Nanobody substitutions against a MarR family transcriptional regulator

The surface this nanobody covers on its target, a MarR family transcriptional regulator, is mostly helical. It mixes aromatic, aliphatic and polar side chains with an arginine and, in a neighboring loop, a glutamate.

Target sequence: MTKENSPCNFEECGFNYTLALINGKYKMSILYCLFRYEIVRYNELKRFLSSISFKTLTNTLRELENDGLIIRKEYAQIPPKVEYSLSKRGQSLIPILQAMSKWSKKDKKGKKCLN

Starting nanobody: DVQLVESGGGLVQPGGSLRLSCAASGFTFSDYDMGWFRQAPGKEREFIGAISSSGDWAYYAISERGRFTISRDNSKNTLYLQMNSLRPEDTAVYYCAAIGQFNGYLGRAEHYDYWGQGTLVTVSS

Predicted structure:
């Protein structure tokens, strides 16, 4: 009955804006990979994220590029070469990944996070 | 105190093999990615490759020869470099190094937190 606006208005805090850019199973992992290896080819990303399908990897990379978080560079050569790197905007998200990692180390030790 | 101590260097004939070890202490080894670098006389330090903190995968410099293999054993706090088909051009001081997971690029020596003293590898006939 006394249903008001959400008691947690994350839109004003910008949390939902950031979440929309990086949510999903693989986006943060791809950003981190590009942070560590500077320039990465498509097949190297597939190897790093071994559980991802080729379709999902392609779609995820397109989303990240469309959001201006990564740069795709294609070279007209034989065989064709496609490289990915972080944009300046993508680089600016890395401290968020670091904060998440710091939190997880305090909360849990050993195995990968539950799911 | 943090220590990284390389061993296993020495004189080897061309075509030979060596296995380098790097014993780590004074920090949580499993929290760090680890790298191998080398420095030949009169040259800048050169990145060889790095291995993830879990050991699940390794990244190698673009030199692409496939002669070197990086591994680690987190139960022994030890990093390894297996070098095969050695050539005189591989003569250098070999360094292990540790880098925090958010310190930057694995191929950039200036991003590494801790360094070993180096072990000399000489490849000569």
């Amino acid at each position: 009955m006394t249903k008001e606006n959400s008691p947690c208005n994350f839109e004003e805090c910008g949390f939902n804006y950031t979440l929309a850019l990086i949510n999903g199973k693989y986006k943060m992992s791809i950003l981190y990979c590009l942070f560590r290896y500077e320039i990465v080819r498509y097949n190297e990303l597939k190897r790093f994220l071994s559980s991802i399908s080729f379709k999902t990897l392609t779609n995820t990379l397109r989303e990240l590029e469309n959001d201006g978080l990564i740069i795709r560079k294609e070279y007209a050569q034989i065989p064709p070469k496609v490289e990915y790197s972080l944009s300046k905007r993508g680089q600016s998200l890395i401290p968020i990944l670091q904060a998440m990692s710091k939190w997880s180390k305090k909360d849990k030790k050993g195995k990968k996070c539950l799911n | 105190d943090v220590q990284l101590v390389e061993s296993g260097g020495g004189l080897v004939q061309p075509g030979g093999s060596l296995r380098l070890s790097c014993a780590a202490s004074g920090f949580t080894f499993s929290d760090y990615d680890m790298g191998w670098f080398r420095q030949a006389p009169g040259k800048e330090r050169e990145f060889i490759g790095a291995i993830s903190s879990s050991g699940d995968w390794a990244y190698y410099a673009i030199s692409e020869r496939g002669r070197f293999t990086i591994s680690r054993d987190n139960s022994k706090n030890t990093l390894y470099l297996q070098m095969n088909s050695l050539r005189p051009e591989d003569t250098a001081v070999y360094y292990c190094a540790a880098i925090g997971q958010f310190n930057g690029y694995l191929g950039r020596a200036e991003h590494y937190d801790y360094w070993g003293q180096g072990t000399l590898v000489t490849v000569s006939s």

All structures and binding changes here are computed predictions, not experimental observations. Residues are numbered sequentially along each chain, without an antibody numbering scheme. Each candidate is made from and compared with the template, the best design so far.

1. What happens when F102E puts a carboxylate in place of an aromatic ring in CDR3? Prediction: The substitution is expected to impair binding. The binder's Phe102 rests against target Tyr32, Ile94, Leu97, Gln98 and Ser101, whereas the glutamate candidate has no reliable pose. A charge probably suits this largely nonpolar patch poorly. Phe102 stays.

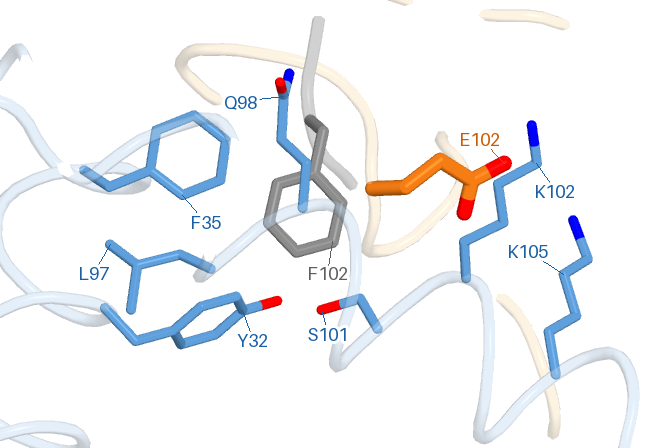
F102E, with the old side chain in gray, the new one in orange and target residues, including Tyr32, Leu97, Gln98 and Ser101, in blue. Only one of the repeated predictions is pictured each time, with dashes for its possible hydrogen bonds; the text follows the consensus of the predictions, so the two can differ.

2. How does G104I, which gives a CDR3 glycine a branched side chain, affect binding? Prediction: This candidate is expected to be a far weaker binder. The backbone of Gly104 hydrogen-bonds to target Arg36, and with isoleucine the nanobody cannot be placed confidently. The loop may need glycine's small size or flexibility. The template is unchanged.

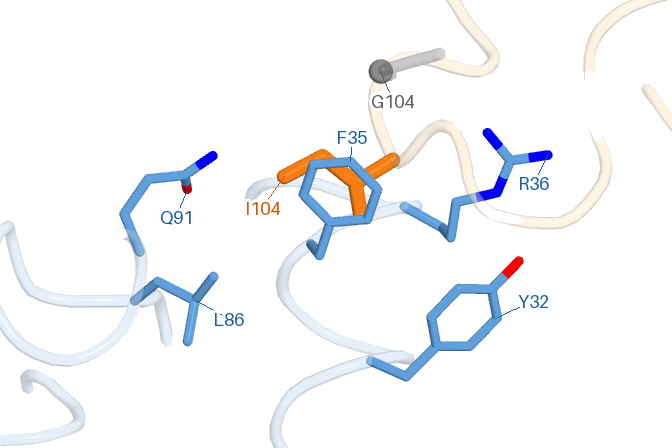
G104I laid onto the template's pose, near target Tyr32, Phe35 and Arg36.

3. What about W57L/G104E, which trims a CDR2 side chain and adds a charge to CDR3? Prediction: The pair is predicted to diminish binding greatly and is dropped. In the template, Trp57 lies against target Tyr37 and Phe48 while Gly104 bonds to Arg36; the candidate yields no dependable complex. Losing the glycine may be enough to explain this, but the two effects cannot be separated.

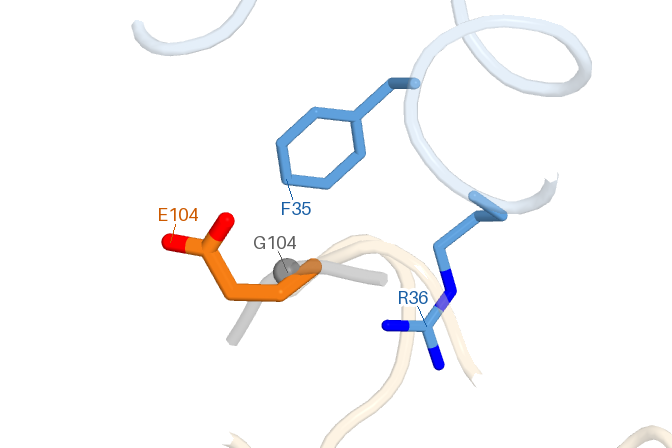
G104E overlaid on the template's pose, beside target Phe35 and Arg36.

4. R108L exchanges a positive charge in CDR3 for a hydrocarbon. Which way does binding move? Prediction: The candidate comes out far behind in the prediction. Arg108 forms a salt bridge with target Glu38, which leucine cannot do, and no convincing pose emerges. The charge pair appears important, and arginine is kept.

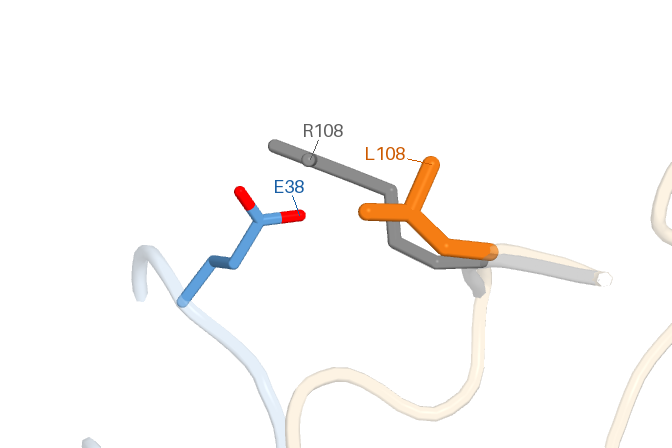
R108L placed on the template's pose, with target Glu38.

5. What follows when Y105A cuts a CDR3 tyrosine back to a methyl group? Prediction: The substitution is predicted to improve binding. Tyr105 touches target Phe35, Arg36 and Glu38, while alanine retains only the Glu38 contact. The lost contacts do not explain the gain, though the ring may have crowded the loop's approach to Arg36. This candidate becomes the template.

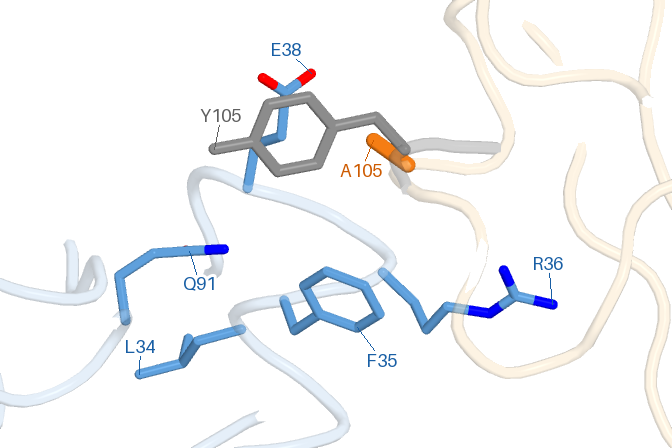
Y105A among target residues including Phe35, Arg36 and Glu38.

6. How does the nanobody respond to Y59W, a larger aromatic in CDR2? Prediction: It is expected to bind much more weakly. Tyr59 leans on target Tyr37, but the tryptophan version has no trustworthy placement. Perhaps the fused rings fit poorly where a single ring sits. Tyr59 remains.

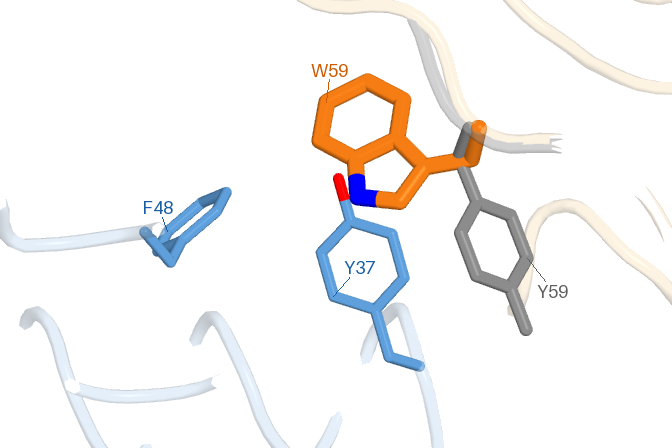
Y59W laid onto the template's pose, near target Tyr37 and Phe48.

7. What does D33T do by making an acidic CDR1 position neutral? Prediction: It is predicted to impair binding severely. Asp33 makes a salt bridge to target Arg36, and with threonine the pose is uncertain. A hydroxyl is probably a poor replacement for the negative charge facing that arginine. The template keeps Asp33.

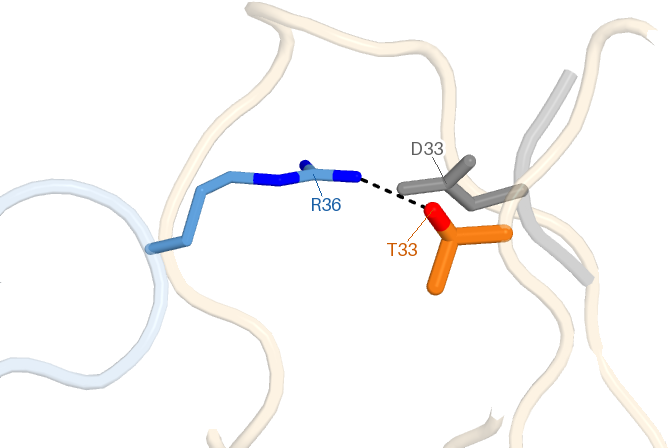
D33T beside target Arg36.

8. Suppose G104K brings a long, positive side chain into CDR3. What then? Prediction: A much weaker binder is expected. Gly104 offers its backbone to target Arg36, whereas the lysine candidate cannot be positioned reliably. Charge repulsion could contribute, but neutral isoleucine also fares badly, so loss of glycine is the simpler explanation. The template stands.

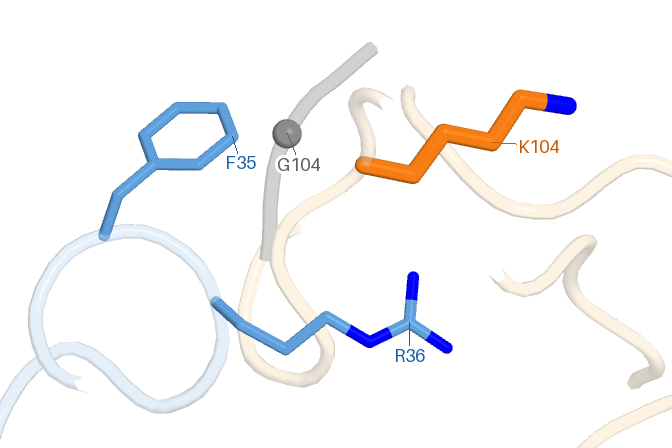
G104K with target Phe35 and Arg36.

9. Where does R108Y, with its polar aromatic ring in CDR3, leave the design? Prediction: It comes out far behind in the calculation. Arg108 both lies against target Glu38 and pairs with its charge; tyrosine gives no credible pose. As with leucine, the missing positive charge is the likely cause, and Arg108 is retained.

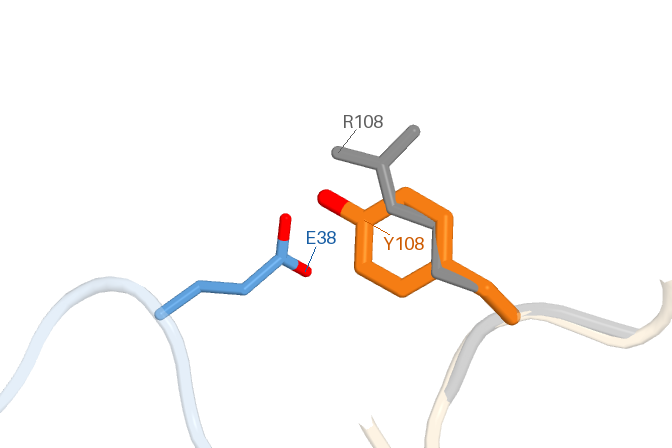
R108Y overlaid on the template's pose, next to target Glu38.

10. What is the effect of W57I, from aromatic to aliphatic in CDR2? Prediction: The substitution is predicted to boost binding. In the current template, Trp57 hydrogen-bonds to target Tyr37 and contacts Phe48. Isoleucine gives up that bond but still meets Phe48, and the binder's Gln101 gains a hydrogen bond to target Tyr32. A compact hydrophobic group may let the loops settle better. Ile57 is carried forward.

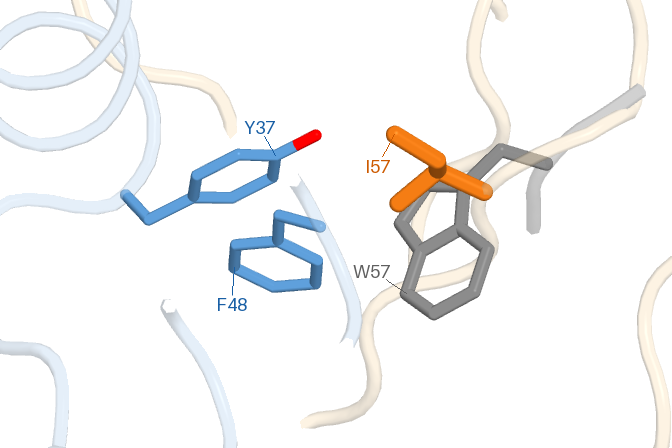
W57I alongside target Tyr37 and Phe48.

11. How does G100W/A105L fare, enlarging two small CDR3 residues? Prediction: The candidate is expected to bind far more weakly and is set aside. The template's Gly100 bonds through its backbone to target Arg36, and Ala105 touches Glu38. With both enlarged, no clear binding arrangement is found. Crowding is plausible, though either substitution could be responsible.

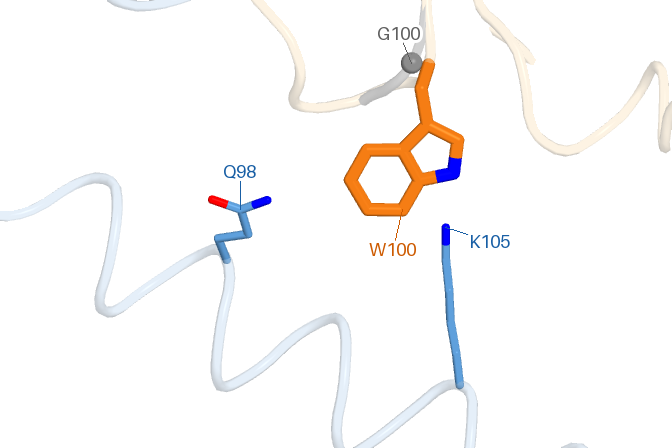
G100W placed on the template's pose, near target Gln98 and Lys105.

12. What comes of Q101V/A105R, which adds a branched residue and a positive charge to CDR3? Prediction: Together they are predicted to diminish binding sharply. Gln101 hydrogen-bonds to target Tyr32 through both backbone and side chain, and Ala105 meets target Glu38; the candidate lacks a reliable pose. Valine might strain the loop, or arginine might be too bulky. Neither is adopted.

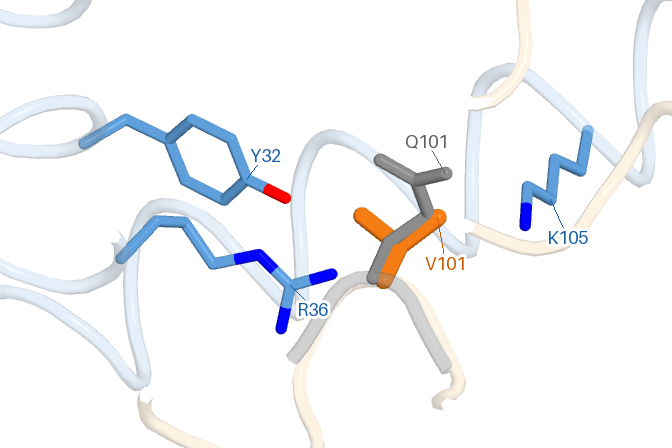
Q101V laid onto the template's pose, with target Tyr32, Arg36 and Lys105.

13. And Q101D/L106W, which places an acid and a large aromatic in CDR3? Prediction: This is expected to be a far weaker binder. Asp101 loses glutamine's side-chain bond to target Tyr32 but keeps the backbone one, adding a backbone bond to Arg36 and a salt bridge to target Lys105. Trp106 preserves leucine's backbone bond to Arg36 and its packing against Arg36 and Tyr37, while the binder's Tyr59 now reaches target Phe48. These contacts do not account for the loss, a reminder that added interactions need not help. The template stays.

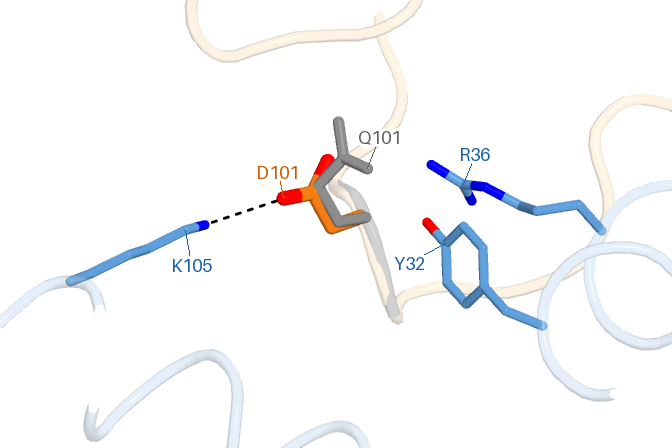
Q101D near target Tyr32, Arg36 and Lys105.

14. What should we expect from Q101L/G107R, which introduces a nonpolar residue and a basic one into CDR3? Prediction: The candidate is predicted to bind more tightly, and both substitutions enter the template. Leu101 keeps the backbone bond to target Tyr32 without glutamine's side-chain bond. Gly107 has no consistent target contact, and its replacement, arginine, only grazes Glu38. The binder's Ile99 also gains contact with target Arg36. That packing or attraction to Glu38 may help, but neither substitution can be credited alone.

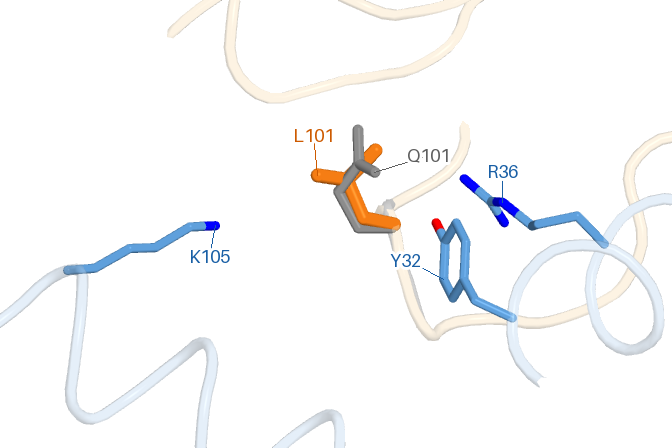
Q101L beside target Tyr32, Arg36 and Lys105.

15. What if R108E reverses a charge in CDR3? Prediction: The reversal is predicted to impair binding greatly. Arginine's packing and salt bridge with target Glu38 vanish, and Glu108 finds no lasting partner. The nanobody shifts: its Asp33 and Ser52 pick up target Tyr37, and Ile57 reaches Glu44, while its Tyr59 loses Tyr37 and Phe102 loses Leu97 and Gln98. The lost charge pair, perhaps compounded by repulsion, is the probable cause. Arg108 stays.

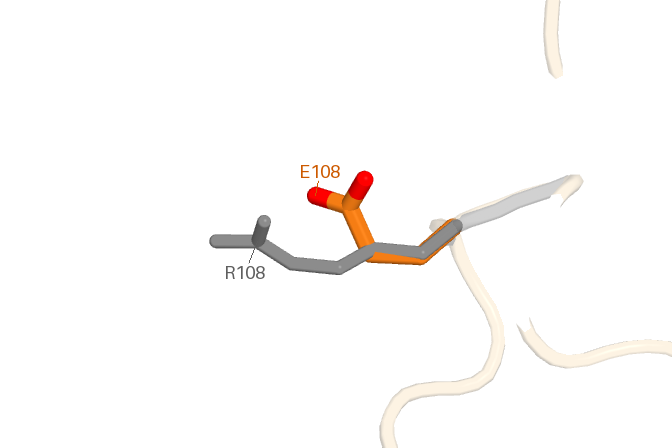
R108E, with the earlier binder laid onto the new pose.

16. How does G104V, a short branched side chain in CDR3, compare? Prediction: It comes out far behind in the prediction and is not kept. Gly104 makes its backbone bond to target Arg36, while valine leaves the pose unresolved. Every replacement tried here is consistent with a need for glycine's size or backbone freedom.

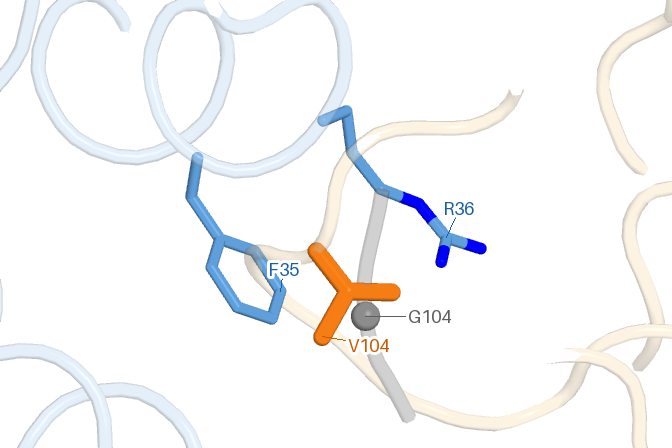
G104V overlaid on the template's pose, near target Phe35 and Arg36.

The best design overall carries W57I/Q101L/Y105A/G107R. It is predicted to bind far more tightly than the starting nanobody, with moderate confidence in the modelled interface.

Final nanobody: DVQLVESGGGLVQPGGSLRLSCAASGFTFSDYDMGWFRQAPGKEREFIGAISSSGDIAYYAISERGRFTISRDNSKNTLYLQMNSLRPEDTAVYYCAAIGLFNGALRRAEHYDYWGQGTLVTVSS

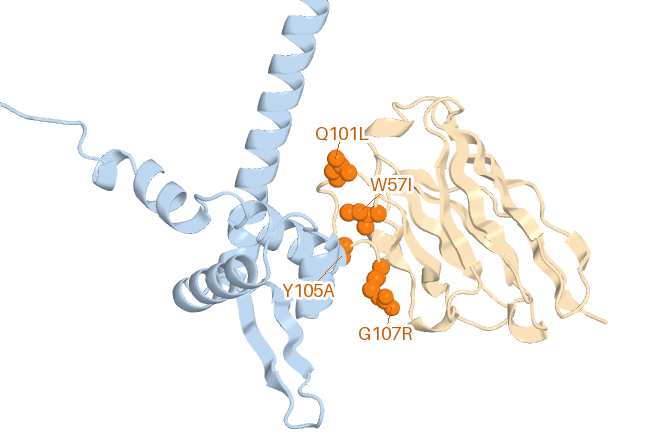
The whole final complex, with the target in pale blue, the binder in pale orange and side chains that differ from the start as orange spheres.

What does this target want from a binder? The predictions favor surrounding its Arg36 with an acidic side chain at binder position 33, packing from Ile99 and Leu106, and backbone hydrogen bonds from Gly100, Gly104 and Leu106. They favor arginine at 108 opposite target Glu38, phenylalanine at 102 on the patch around target Tyr32 and Leu97, and tyrosine at 59 against target Tyr37. Smaller residues do well at two binder positions, isoleucine at 57 against target Phe48 and alanine at 105, while Leu101 and Arg107 are supported only as a pair.

The predictions argue against replacing Gly104, removing the charge at 33 or 108, putting an acid at 102 or enlarging Tyr59. Bulkier residues at 100, 105 and 106 also deserve caution, although those enlargements are tested only alongside other substitutions.